Designing a minibinder for a LytTR-type domain protein

The target is an HTH LytTR-type domain-containing protein from Putridiphycobacter roseus: MTYRITNDSIIVSRSSMFLTIDSIIRKDTILYKAKVDYNTIDNIDSLQLTNLRNDYYNKCILITSGNEYFVSIKTKKGVKSIHLHHYYLKQVEDLIAEINKLLPEKYAVRYLSEATEQNCN

The starting binder has 66 residues: QRRERLVQELAQSQIREFEAALQEPNSIKIYPGPLPPPEEEGGEMAEVERLFREIMRELFRELAAR

Backbone model:
């Protein structure tokens, strides 16, 4: 699932892929949309996510699936990309907490609540 | 062989959608990793999903270089 926050909206989308005999078909569906006020945007801006590194890998984790997050932040200055692989960051936890306030529980983003995996740089 | 070409075409589609989404000002996008794959269905769809994640990693590396 993809979570998108704009100046006025939060949008939850689902990408589905179907294998046919001759092709892979991708379909994107909006599952949820709600309004976002500027207080939420201000709270997210205060996290200073653009100051983070572009990649955070937990080198002790050999499993390649799950617990992987791609965060893209578009500002007037450009695009900041942050990739997390089994890596805990407080700022990302706080971002996800702000997002989850805007969502029904069934669309809530799950993140690493424990920091047990992040200490193996 | 045919599957790899079709996955590349899907990757190109993902890149175009990403570029279109980048025209939105002041936006934040989160792509959480997929749920753990079903343990007994790890065949072709698990491989497609793995290739999709590789494409996402590569796309994010390219964005970081800008």
């Amino acid at each position: 699932m993809t979570y998108r926050i704009t100046n006025d909206s939060i949008i939850v989308s689902r990408s589905s892929m179907f294998l046919t005999i001759d092709s892979i078909i991708r379909k994107d569906t909006i599952l949820y949309k709600a309004k976002v006020d500027y207080n939420t945007i201000d709270n997210i801006d205060s996290l200073q996510l653009t100051n983070l590194r572009n990649d955070y890998y937990n080198k002790c984790i050999l499993i390649t699936s799950g617990n992987e997050y791609f965060v893209s932040i578009k500002t007037k200055k450009g695009v900041k990309s942050i990739h997390l692989h089994h890596y805990y960051l407080k700022q990302v936890e706080d971002l996800i907490a702000e997002i989850n306030k805007l969502l029904p529980e069934k669309y809530a983003v799950r993140y690493l609540s424990e920091a047990t995996e992040q200490n193996c740089n | 062989q045919r599957r790899e070409r079709l996955v590349q075409e899907l990757a190109q589609s993902q890149i175009r959608e990403f570029e279109a989404a980048l025209q939105e000002p002041n936006s934040i996008k989160i792509y959480p990793g997929p749920l753990p794959p079903p343990e007994e269905e790890g065949g072709e769809m698990a491989e497609v999903e793995r290739l999709f994640r590789e494409i996402m990693r590569e796309l994010f590396r390219e964005l970081a270089a800008r």

The site spans target strands around T2–I5 and E68–T75, with neighbouring loops and helices. All structures and outcomes here come from a prediction model rather than measurement, and real binding may differ. Mutations always refer to the binder.

1. Q: What does R57K do in the second helix, where the starting design's uncertain placement leaves R57 without known partners? A: The variant is predicted to bind worse. Its placement is also uncertain, so contacts cannot explain the result.

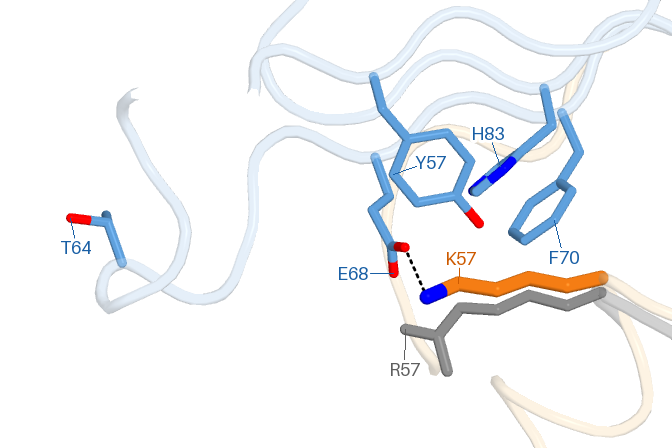
R57K near target E68, F70 and H83, with the old side chain gray, the new one orange and target residues blue. The close-ups each come from a single predicted structure, whose polar contacts are dashed; the discussion ignores those that don't recur across predictions.

2. Q: And G33L, at a strand glycine with no reliable contacts? A: The modelled interface improves, making this the best design so far. The binder now settles on the target, with L33 packing against target E68 and hydrogen bonding to it backbone to backbone. Leucine probably steadies the strand better than flexible glycine.

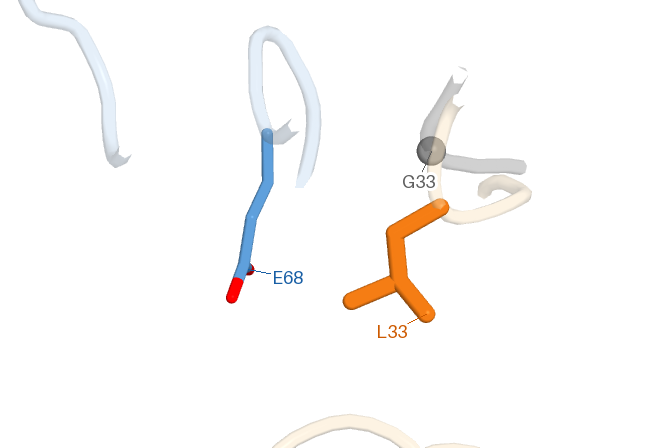
G33L beside target E68.

3. Q: In the first helix, E17 forms a salt bridge with target R26 and lies near the like-charged target D28, while F18 has no steady partner. What follows from E17L with F18Y? A: Predicted affinity decreases. The placement becomes uncertain again. Losing the salt bridge may matter, but the two mutations cannot be separated.

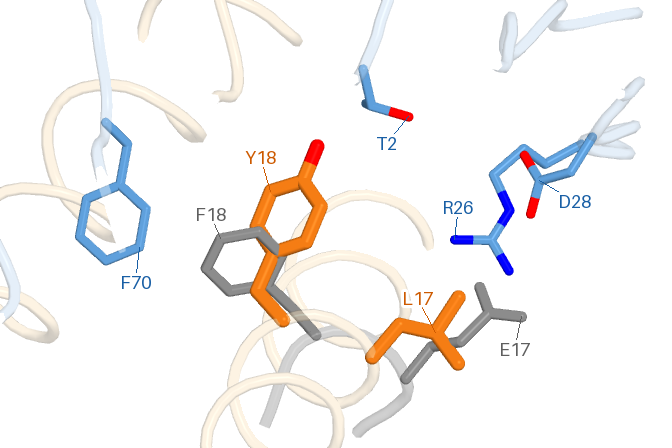
E17L and F18Y with target T2, R26, D28 and F70.

4. Q: K29 and I30 pair their backbones with target S72 and Y3, and pack against target R4 and L95/I99, respectively. How does K29N with I30K fare? A: It is predicted to bind far worse. No reliable pose remains. A charge facing the hydrophobic L95 and I99 is a plausible cause, though asparagine also suits strands poorly.

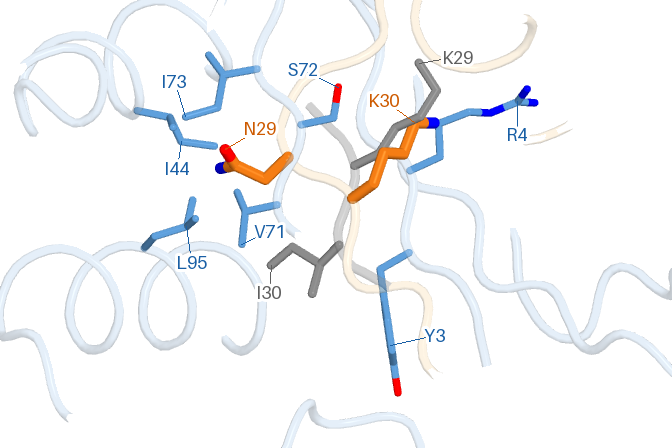
K29N and I30K, overlaid on the earlier pose, with target Y3, R4, S72 and L95.

5. Q: What if E17K replaces the partner of target R26, while L33Q replaces the leucine lying against target E68? A: The modelled interface deteriorates sharply. The binder loses its defined position. Lysine could repel R26 and glutamine could weaken the packing, but neither is tested alone.

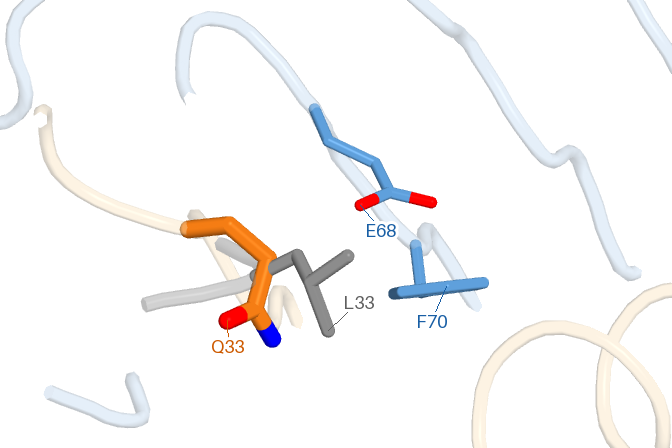
L33Q with target E68 and F70.

6. Q: A64, in the second helix, touches target N54 and I82 and makes a backbone hydrogen bond to N54. What happens when A64V accompanies E17P, which removes the salt bridge to target R26? A: The pair is expected to hurt greatly. The model cannot place this variant with confidence. Proline may disrupt the first helix, although valine could contribute too.

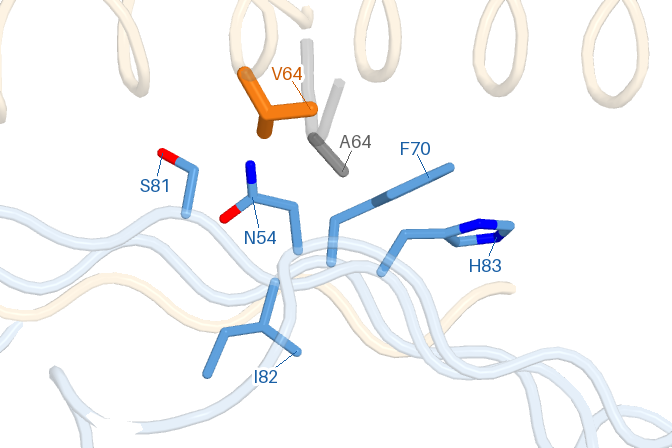
A64V with target N54, S81 and I82.

7. Q: What about K29M alone, where lysine lies against target R4 and pairs with the backbone of target S72? A: Predicted affinity increases greatly, and this becomes the best design so far. M29 keeps the backbone bond and packs against target T2. Binder F18 and L22 gain packing on target S72, while R2 and R5 lose hydrogen bonds. Methionine probably suits the spot by offering a long, nonpolar side chain without a positive charge beside target R4.

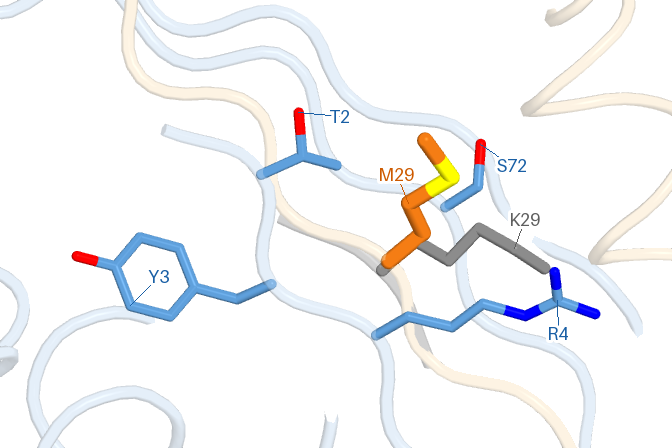
K29M with target T2, R4 and S72.

8. Q: Loop residue L35 touches target S65, and A64 now rests against target N54 and S81. What do L35M and A64I do together? A: They are predicted to boost binding, and both are carried forward. M35 reaches target S65 and G66 and makes a backbone hydrogen bond to N67. I64 keeps both packing partners but loses the bond to N54. A closer fit along the target loop may help, though the credit cannot be divided.

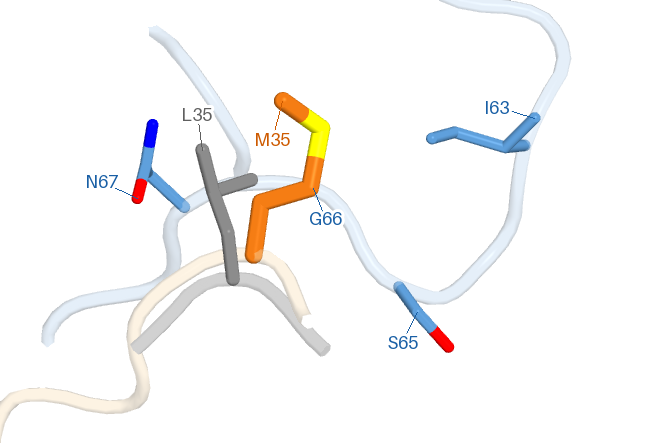
L35M with target S65, G66 and N67, the old binder overlaid on the new pose.

9. Q: Strand residue I28 packs among target I5, I44 and I73. Does I28V matter? A: Predicted affinity barely changes, so I28 stays. Valine loses packing on I5 but keeps its backbone bond to it, along with the other two partners. A smaller branched hydrophobe apparently suffices.

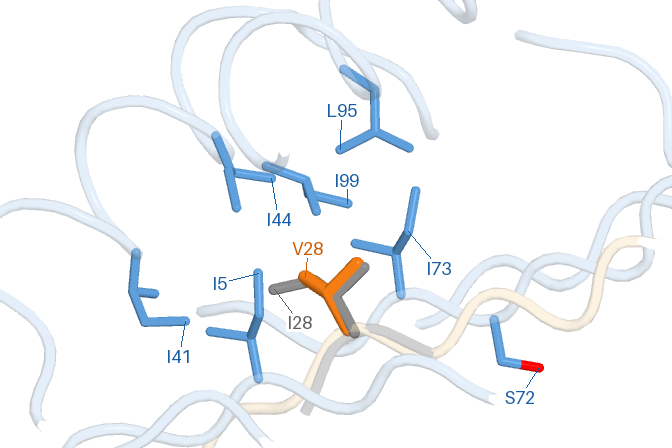
I28V among target I5, I44 and I73.

10. Q: In the first helix, L6 packs against target L19 and I24, and S13 hydrogen bonds to target R26. What comes of L6D with S13Q? A: This variant is predicted to bind worse. D6 leaves L19, touches target S23 and I24, and bonds to the I24 backbone. Q13 touches R26 without hydrogen bonding. Either loss could be responsible.

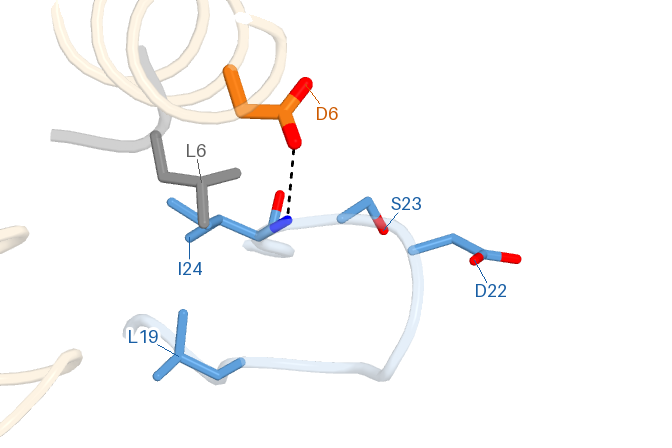
L6D with target L19, S23 and I24.

11. Q: In the best design so far, E17 lacks its earlier salt bridge but remains near the negative target D28. How does E17Y turn out? A: It is predicted to diminish binding severely. Tyrosine only grazes target T2 and R4, while binder S13 and A21 lose packing on target R26 and R4. Every replacement tried here comes in a losing variant, but the contacts do not explain why glutamate is favored.

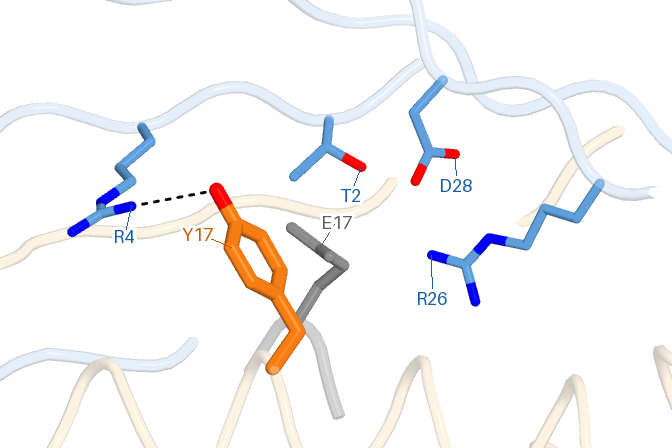
E17Y with target T2, R4, R26 and D28.

12. Q: R3 has no steady partner, while strand residue Y31 both packs and pairs its backbone with target F70. What is the effect of R3L with Y31N? A: The modelled interface is about as good as before, and neither is kept. L3 finds no lasting contact either. N31 retains the backbone pairing and gains a hydrogen bond to the target M1 backbone, perhaps offsetting the lost ring packing.

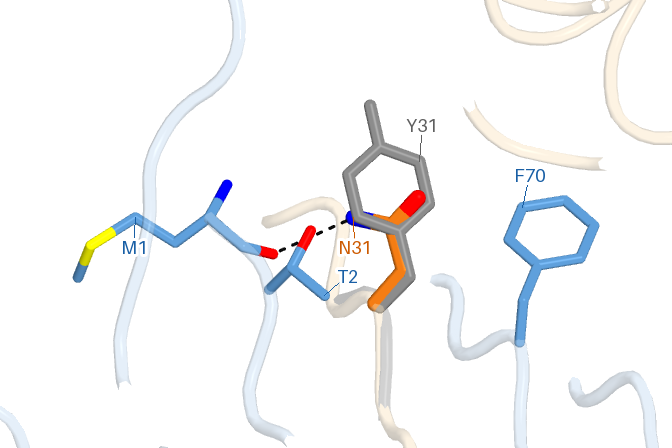
Y31N with target M1, T2 and F70.

13. Q: Loop residue N26 hydrogen bonds to target N7 and packs against it and I41. What does N26S do? A: Predicted affinity decreases steeply. Serine keeps only the I41 contact. It is probably too short to reach N7, leaving the entry to the binder's strand less well anchored.

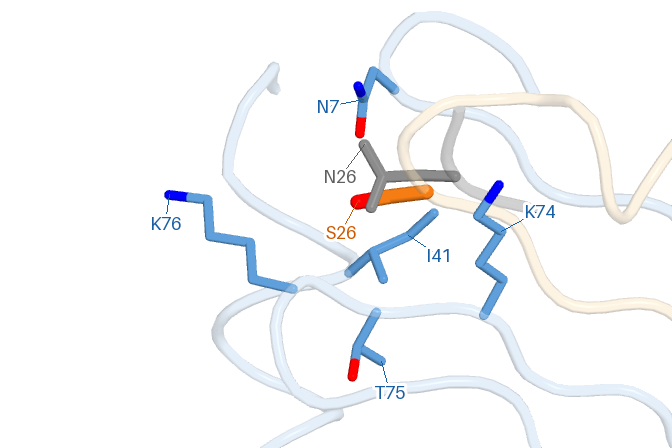
N26S with target N7 and I41.

14. Q: How about combining S13Q and Y31N, at the residues that contact target R26 and F70? A: The combination is expected to hurt substantially. Q13 again loses the hydrogen bonds to R26, while N31 trades F70 packing for bonds to target M1 and T2. Step 12 casts suspicion on S13Q, but its milder result with L6D suggests that the pairing matters.

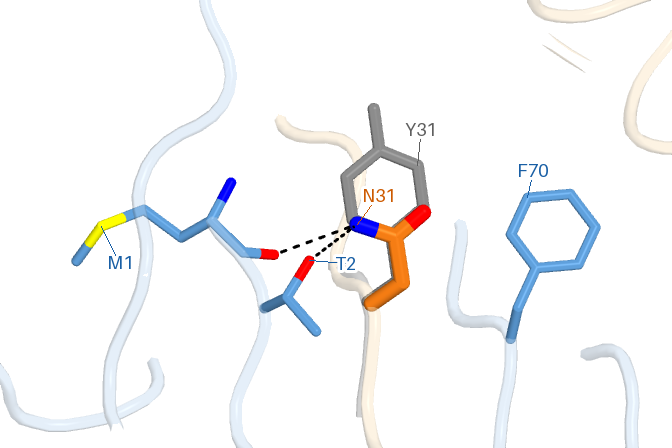
Y31N with target M1, T2 and F70.

15. Q: What does L6D do alone, replacing the leucine against target L19 and I24? A: It is predicted to diminish binding. Aspartate again leaves L19 and bonds to the I24 backbone. That bond apparently cannot make up for placing a charge on a hydrophobic patch.

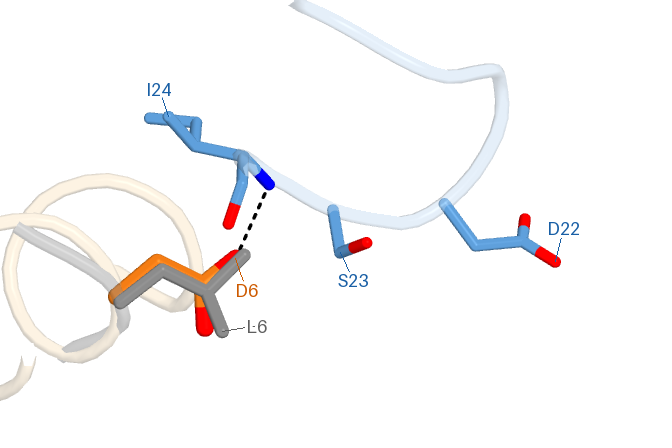
L6D with target D22, S23 and I24, the old binder overlaid on the new pose.

16. Q: And I28V with Y31N, changing the strand residues that pack on target I5, I44, I73 and F70? A: Predicted affinity is essentially level, so the best design so far stands. Packing on I5 and F70 goes, and binder I30 shifts from target L95 and I99 to Y3 and I96. Both mutated positions keep their backbone pairing, which may explain the tolerance.

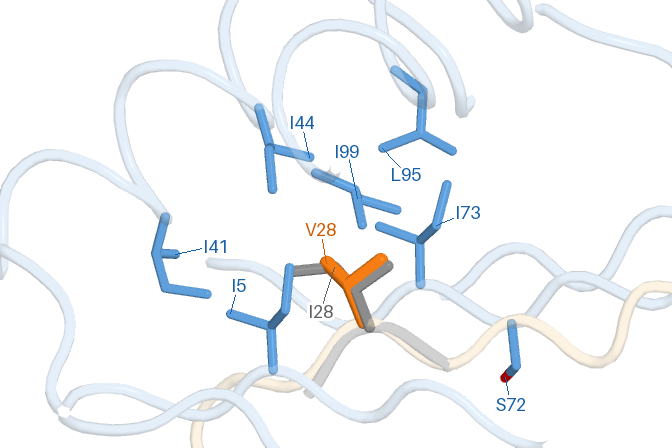
I28V among target I5, I44 and I73.

The best design overall comes from step 8 and carries K29M, G33L, L35M and A64I. It has a confidently modelled interface and is predicted to bind far better than the start: QRRERLVQELAQSQIREFEAALQEPNSIMIYPLPMPPPEEEGGEMAEVERLFREIMRELFRELIAR

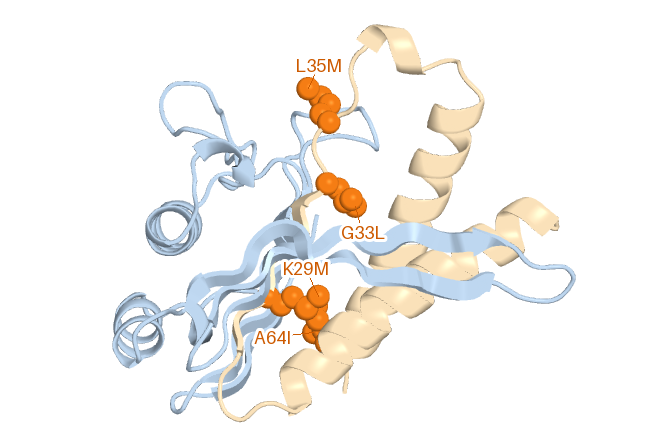
The final complex, with the target pale blue, the binder pale orange and side chains that differ from the start as orange spheres.

What does this target want? The predictions favor a binder strand, residues 27–33, that pairs with target Y3–I5 on one side and E68–K74 on the other. They favor isoleucine or valine at 28, methionine at 29 and leucine at 33, with hydrophobic I30 facing target L95 and I99. Position 31 can accept asparagine in some combinations.

Around the strand, the preferred design keeps N26 for target N7, hydrophobic L6 for target L19 and I24, small polar S13 for target R26, and E17. M35 and I64 are favored as a pair. Binder F18, M56, R57 and F60 pack around target F70, and R53 and R57 form salt bridges with target E68, though most of these are untested individually. The predictions argue against charges on the hydrophobic patches, lysine at 29 or 57, glycine at 33, shortening N26 and replacing E17.